# Editing a nanobody against an archaeal DUF424 domain-containing protein

Target sequence: MPQLSRKEKGSEIVITICDSELFGENFQEGDVKLEIDESFYGGEEATVDECLDALKEATIANMVGSIVEHAIEIGYVDPENVLEVEGVPHAQMARL

Starting nanobody, numbered sequentially along the chain: QVQLQESGGGLVQAGGSLRLSCAVSGSNLILFEMGWYRQAPGKQREFVASISLRGSTDYRDSVKGRFTISRDNAKNTVYLQMNSLKPEDTAVYYCNANQNWGGGSGLYVEYWGQGTQVTVSS

Predicted starting complex, target first:
Amino acid sequence: MPQLSRKEKGSEIVITICDSELFGENFQEGDVKLEIDESFYGGEEATVDECLDALKEATIANMVGSIVEHAIEIGYVDPENVLEVEGVPHAQMARL
Amino acid sequence: QVQLQESGGGLVQAGGSLRLSCAVSGSNLILFEMGWYRQAPGKQREFVASISLRGSTDYRDSVKGRFTISRDNAKNTVYLQMNSLKPEDTAVYYCNANQNWGGGSGLYVEYWGQGTQVTVSS
């Protein structure tokens, strides 16, 4: 189940979307580490459609898990920019 | 596979200028905070300059006013314009890309180029 959070950091609107079953997990392949901190990624359960709508307001978005394929499908994420760490997809989006 | 390739190094007289380039392949430059570091033989690698996603820059004090970092997102390239070069600027210069975003995202990805030698003679 994806959880969605919205937070502000300086001038950024930071949206995070992460499957809740990944909370507290740490993944590593070589020098790439992915640490799923619930304090950063935790939020409210949200549908895929709610998550994709939230991405519209993001200046930065961090997406981990099942939402990534959906973000690719609607064109928010280029598959070339997805990092997969121990089978877990991570994608970022930024708007200037 | 994100890769960084530096170019533009060389031998230059004191007071001269060089422009270093760092080409990013395998990902989009906009996703990274970019920086330049340098290392002289037998010394620790030291910070030179950085540029954020929004174009905000930071510099080592000893290079302020002489060096300018910039990014060209359309060319997927970061530059370091080095003016008024001094012998103390002699080092291997490394391009750095990271997606740590101040350590908040939990994604710890750092990429380094192989370096380009800058030699400033008196």
């Amino acid at each position: 189940m994806p959880q969605l959070s919205r937070k502000e950091k300086g001038s950024e609107i930071v949206i995070t979307i992460c499957d809740s079953e990944l909370f507290g997990e740490n993944f590593q392949e070589g020098d790439v580490k992915l640490e799923i901190d619930e304090s950063f990624y935790g939020g409210e359960e949200a549908t895929v459609d709610e998550c994709l709508d939230a991405l519209k307001e993001a200046t930065i978005a961090n997406m981990v898990g099942s939402i990534v394929e959906h973000a690719i499908e609607i064109g928010y994420v280029d598959p070339e920019n997805v990092l997969e760490v121990e089978g877990v997809p991570h994608a970022q989006m930024a708007r200037l | 596979q994100v890769q960084l390739q530096e170019s533009g190094g060389g031998l230059v007289q004191a007071g001269g200028s060089l422009r270093l380039s760092c080409a990013v392949s395998g990902s989009n430059l906009i996703l990274f905070e970019m920086g330049w570091y340098r290392q002289a033989p037998g010394k620790q690698r030291e910070f030179v300059a950085s540029i954020s996603l929004r174009g905000s820059t930071d510099y080592r004090d000893s290079v302020k006013g002489r060096f300018t970092i910039s990014r060209d997102n359309a060319k997927n390239t970061v530059y370091l314009q080095m003016n008024s070069l001094k012998p103390e600027d002699t080092a291997v210069y490394y391009c750095n890309a990271n997606q740590n975003w101040g350590g908040g995202s939990g994604l710890y990805v750092e990429y380094w180029g192989q370096g380009t030698q800058v030699t400033v003679s008196s």

All structures and binding effects described here were predicted by computation, and none was measured.

## Step 1: N28L

Asn28, in the binder's CDR1, only grazed target Asn81. Leucine ranked worse, and the variant could not be placed confidently on the target. So slight an original contact does not explain the drop.

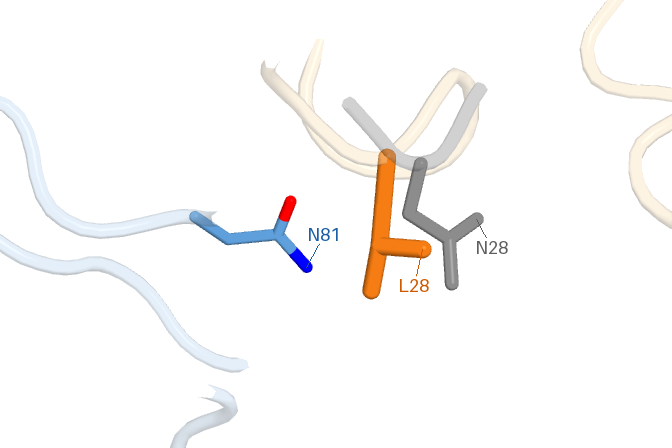
N28L beside target Asn81, with the old side chain gray, the new one orange and the target blue. Throughout, dashed lines are the polar contacts of just the one model drawn; the description keeps to bonds found in a majority of the models.

## Step 2: R54K

Arg54 in CDR2 lay against target Glu12 and Leu96, forming a salt bridge with Glu12 and a hydrogen bond to the backbone of Arg95. With lysine, the design ranked worse and had no reliable pose. Positive charge alone seems insufficient, perhaps because arginine's broad guanidinium group can engage both polar partners at once.

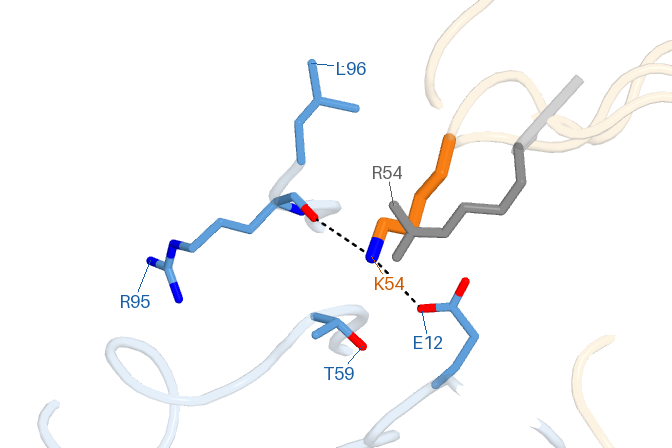
R54K with target Glu12, Arg95 and Leu96.

## Step 3: W101N

Trp101 in CDR3 rested on target Ile60 and Gln92 and made a backbone hydrogen bond to Lys9. Asparagine ranked about the same and was not kept. It hydrogen-bonded to target Gln92, which may have offset the lost contacts.

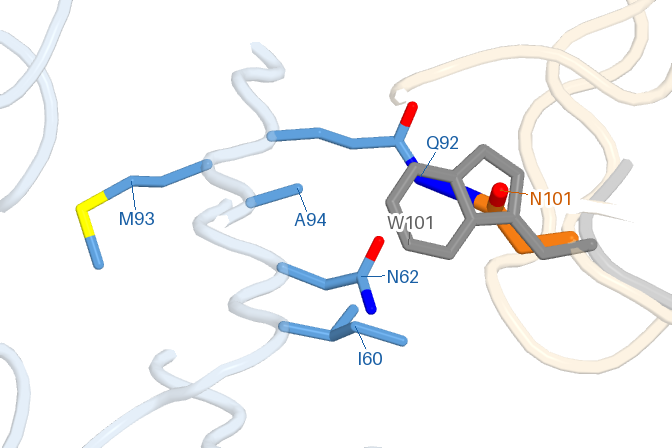
W101N with target Ile60 and Gln92.

## Step 4: L107I

Leu107 in CDR3 nestled among target Leu34, Leu83 and His90. Its isomer ranked worse, leaving the pose uncertain. Both are hydrophobic, so shape probably mattered: isoleucine branches closer to the backbone.

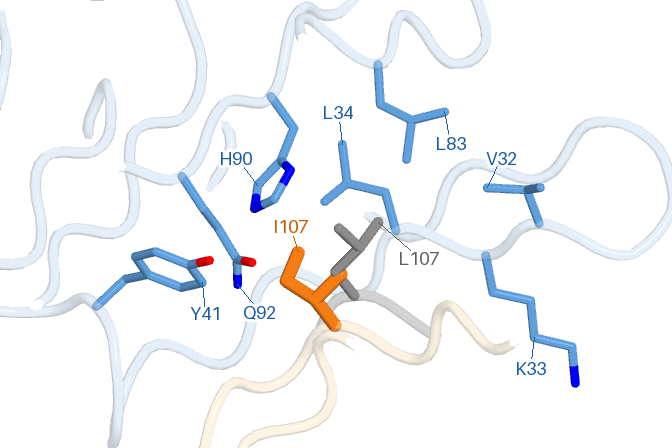
L107I among target Leu34, Leu83 and His90.

## Step 5: W101I

Isoleucine replaced binder Trp101, which touched target Lys9, Ile60 and Gln92. The variant ranked better and became the best design so far. Ile101 kept the packing against Ile60 and Gln92 without the bond to Lys9. A compact hydrophobic side chain may fit this surface more comfortably than a bulky ring or a polar amide.

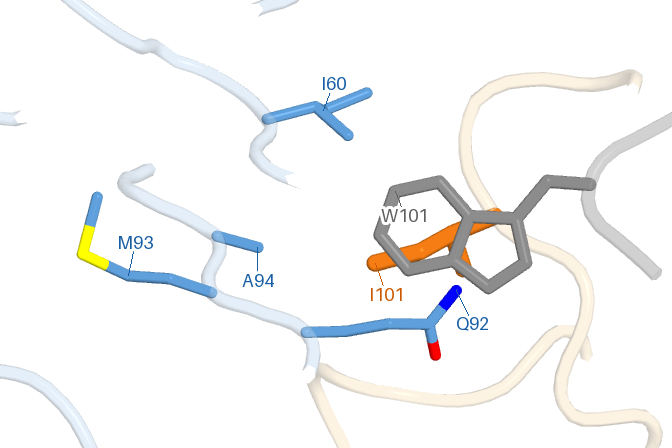
W101I with target Ile60 and Gln92.

## Step 6: G26I

Gly26 in CDR1 brushed target Glu80 and Asn81. The ranking hardly moved with isoleucine, so glycine stayed. Ile26 only skimmed Asn81, and binder Ser27 lost its hydrogen bond to that residue. The added side chain apparently found little to hold.

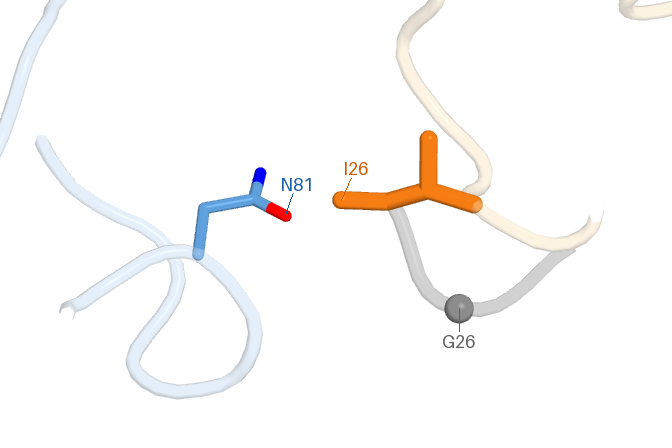
G26I beside target Asn81.

## Step 7: G102S+S105P

In CDR3, Gly102 lightly touched target Lys9, Phe40 and Ile60, while Ser105 made a backbone hydrogen bond to target Tyr41. Together the edits ranked better, and both were carried forward. Ser102 hydrogen-bonded to target Asn62, and Pro105 settled against target Asp37 and Phe40. The new bond, the packing or a stiffer loop could have helped, but neither edit can be credited alone.

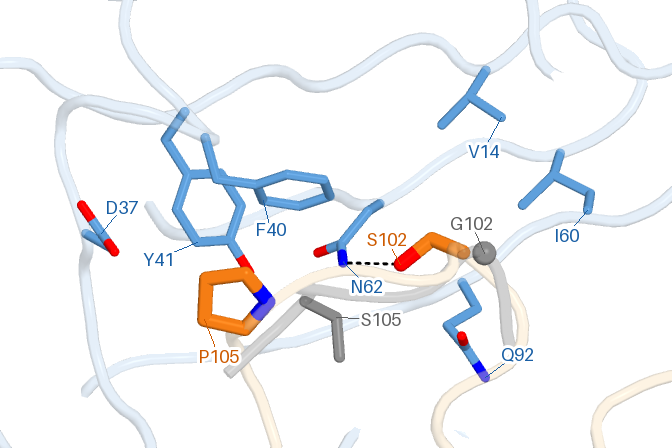
G102S+S105P with target Asp37, Phe40, Tyr41 and Asn62.

## Step 8: P105R

Arginine replaced binder Pro105, which sat against target Asp37 and Phe40. The design ranked far worse, with no dependable pose. Although arginine could in principle pair with aspartate, a long, flexible chain probably suited this spot less than a compact ring.

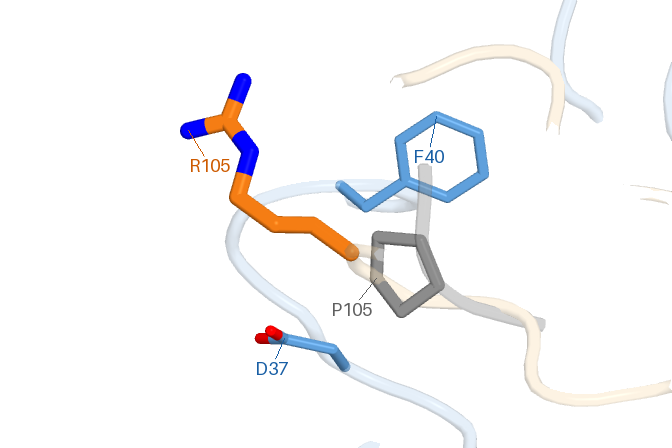
P105R with target Asp37 and Phe40.

## Step 9: G106P

Gly106 in CDR3 shared a backbone-to-backbone hydrogen bond with target Glu35. Proline here ranked far worse, and no convincing complex emerged. Proline lacks an amide hydrogen and restricts backbone angles, either of which could have disrupted the pairing.

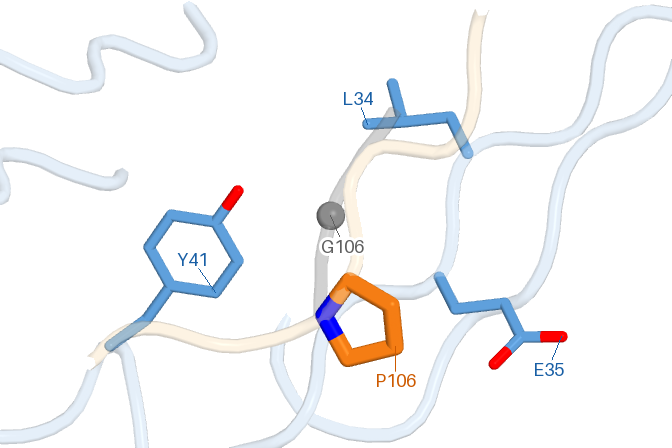
G106P laid onto the earlier design's pose, with target Leu34, Glu35 and Tyr41.

## Step 10: L53D+Q99M

Leu53 in CDR2 leaned on target Ile60, and Gln99 in CDR3 grazed target Asn81, Leu83 and Gln92. This pair ranked far worse and could not be positioned reliably. Putting a charge against hydrophobic Ile60 is a plausible cause, though methionine may also have contributed.

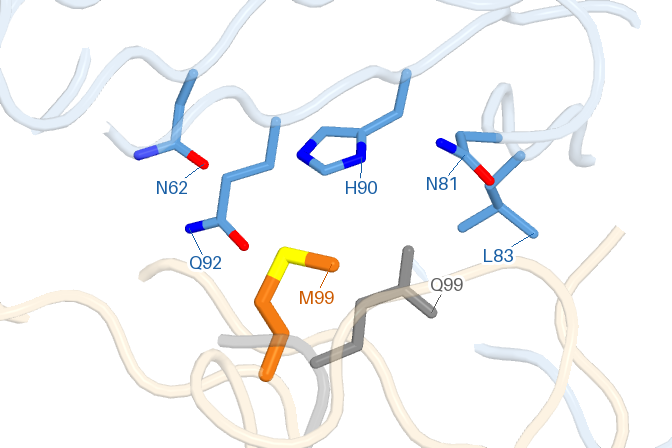
Q99M with target Asn81, Leu83 and Gln92.

## Step 11: R54N

Binder Arg54, which engaged target Glu12, Arg95 and Leu96, became asparagine. The result ranked worse. Asn54 retained only packing against Glu12, and binder Ser27 lost its bond to target Asn81. A short, neutral side chain cannot form the salt bridge and probably lacked the reach for the other partners.

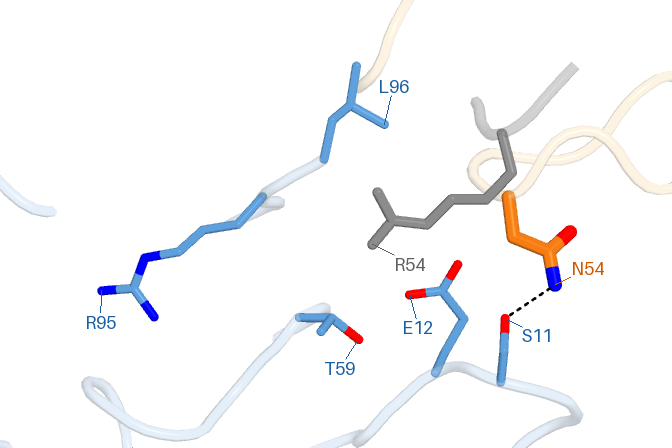
R54N with target Glu12, Arg95 and Leu96.

## Step 12: R54W

Tryptophan took the place of binder Arg54, the salt-bridge partner of target Glu12. It ranked far worse and gave no trustworthy pose. Taken with lysine and asparagine, this suggests that the site favors arginine's combination of charge, length and hydrogen-bond geometry.

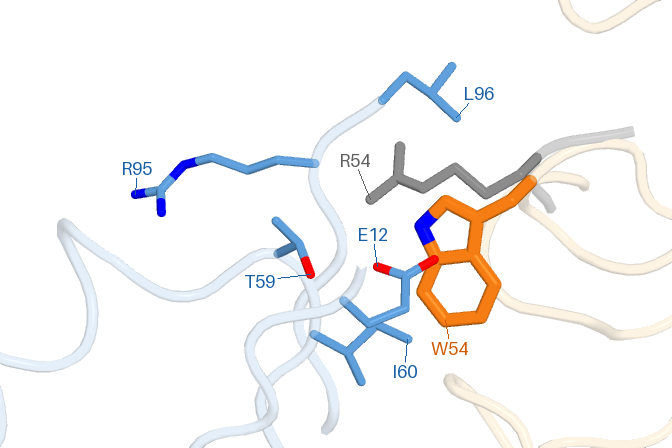
R54W laid onto the earlier design's pose, with target Glu12, Arg95 and Leu96.

## Step 13: G26R+G104F

Gly26 in CDR1 just reached target Asn81, and Gly104 in CDR3 brushed target Phe40. With both enlarged, the design ranked far worse, and its placement was uncertain. Position 26 had tolerated isoleucine, which points tentatively to crowding or strain at 104, but arginine's charge was not tested separately.

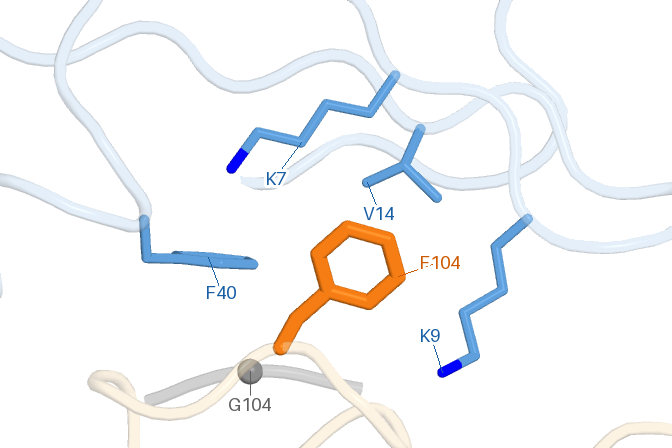
G104F with target Lys7, Lys9, Val14 and Phe40.

## Step 14: S102D+P105S

Binder Ser102 hydrogen-bonded to target Asn62, and binder Pro105 rested on target Asp37 and Phe40. Changing both ranked worse. Asp102 still bonded to Asn62 and also met target Ile60, while Ser105 recovered its backbone bond to target Tyr41. Binder Ile101 lost a backbone bond to target Gln92. That loss, the missing proline packing or the new charge could be responsible.

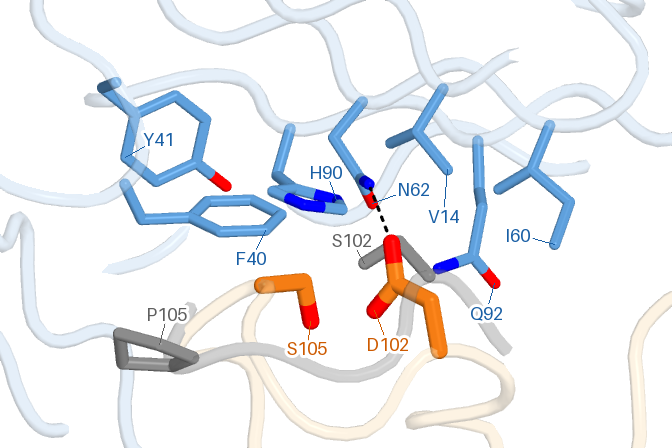
S102D+P105S with target Phe40, Tyr41, Ile60 and Asn62.

## Step 15: Q99P

Binder Gln99 made only glancing contact with target Asn81, Leu83 and Gln92. Proline ranked better and joined the best design so far. Pro99 made a backbone hydrogen bond to Gln92, although binder Ile101 lost its own and binder Leu107 no longer pressed on target Leu34. Proline may have held the base of CDR3 in a favorable shape, with its carbonyl positioned to accept the bond.

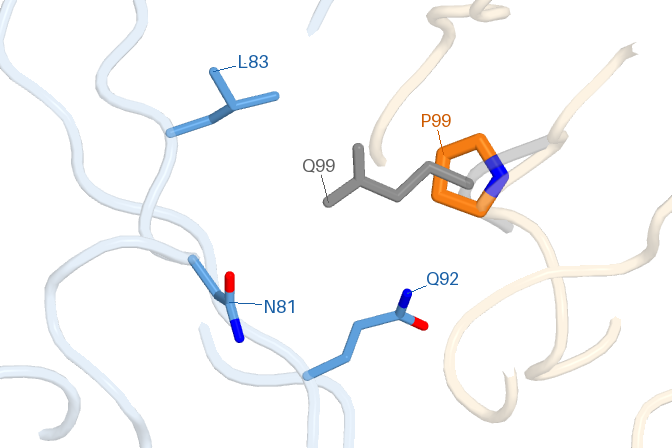
Q99P with target Asn81, Leu83 and Gln92.

## Step 16: S102Q

Binder Ser102, hydrogen-bonded to target Asn62, was lengthened to glutamine. This ranked worse. Gln102 lay against target Val14 and Phe40 and made a backbone bond to Lys9, while binder Leu31 gained one to target Gln92. The Asn62 bond was gone, however, and may have been worth more than these additions.

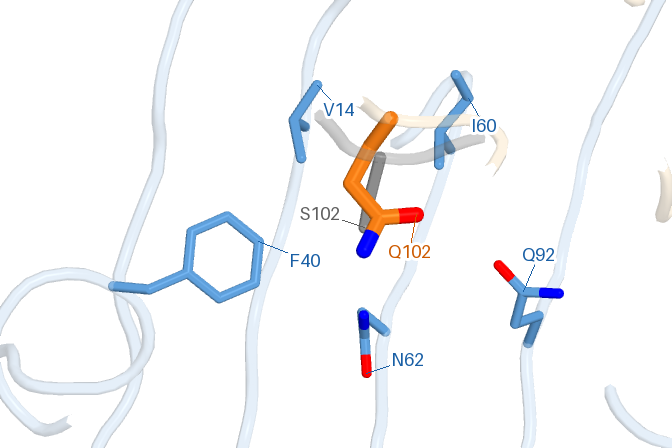
S102Q with target Val14, Phe40 and Asn62.

## Step 17: L107F

Binder Leu107 now sat against target Leu83 and His90. Phenylalanine ranked worse. It kept both contacts and reached target Leu34, but binder Ile101 lost its packing against target Gln92. The larger ring may have shifted the loop at another residue's expense.

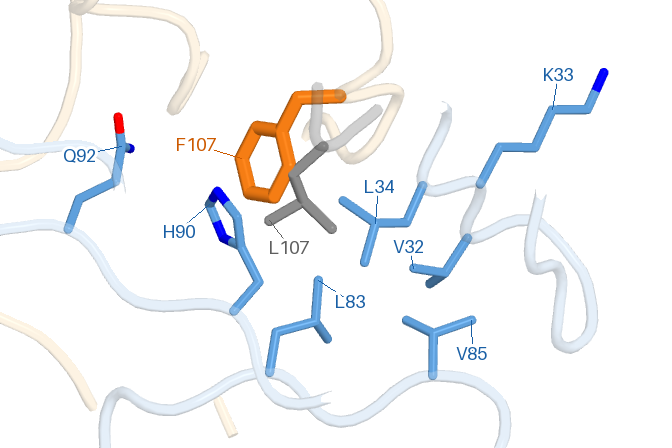
L107F among target Leu34, Leu83, His90 and Gln92.

## Step 18: I101A+P105G

Binder Ile101 contacted target Ile60 and Gln92, and binder Pro105 contacted target Asp37 and Phe40. Trimming both left the design ranking far worse. Ala101 scarcely reached Gln92, and Gly105 made a backbone bond to target Asn62. Binder Ser102 traded its Asn62 bond for packing against Ile60. Reduced hydrophobic contact and a looser loop are likely causes, though the edits' shares cannot be separated.

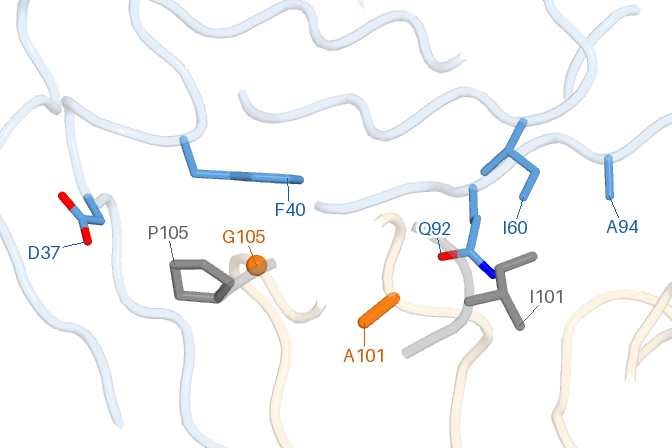
I101A+P105G with target Asp37, Phe40, Ile60 and Gln92.

## What this target wants from a binder

The best design overall carried Q99P+W101I+G102S+S105P. It ranked far better than the start, and its interface was predicted with confidence.

Final sequence: QVQLQESGGGLVQAGGSLRLSCAVSGSNLILFEMGWYRQAPGKQREFVASISLRGSTDYRDSVKGRFTISRDNAKNTVYLQMNSLKPEDTAVYYCNANPNISGGPGLYVEYWGQGTQVTVSS

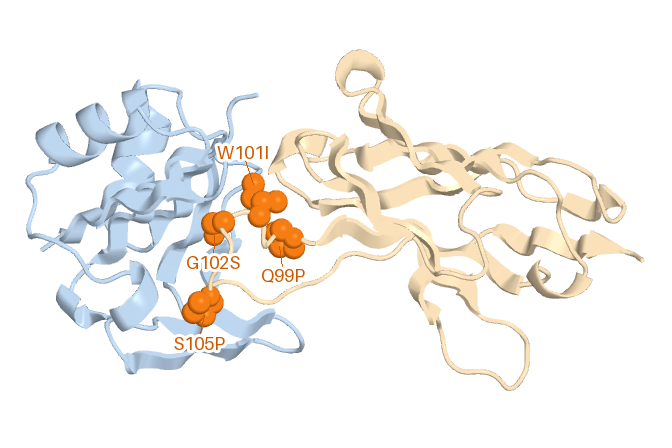
The final complex, with the target pale blue, the binder pale orange and the changed side chains as orange spheres.

In CDR3, the predictions favored proline at 99, a medium-sized hydrophobic residue at 101 against target Ile60 and Gln92, and leucine at 107 against target Leu83 and His90. They also favored, as a pair, a small hydrogen-bonding serine at 102 for target Asn62 and proline at 105 against target Asp37 and Phe40. Binder Gly106 and Tyr108 paired with the target backbone at Glu35 and Lys33, respectively.

In CDR2, arginine was preferred at 54, where it linked target Glu12 and the Arg95 backbone. Binder Ile30, Leu31, Leu53 and Val109 supplied further hydrophobic contact, though none was edited alone.

The predictions argued against replacing Arg54, reshaping Leu107, or placing leucine at 28, glutamine at 102, arginine at 105 or proline at 106. They also disfavored shrinking 101 and 105 together, and adding bulk that gained contacts by sacrificing existing ones.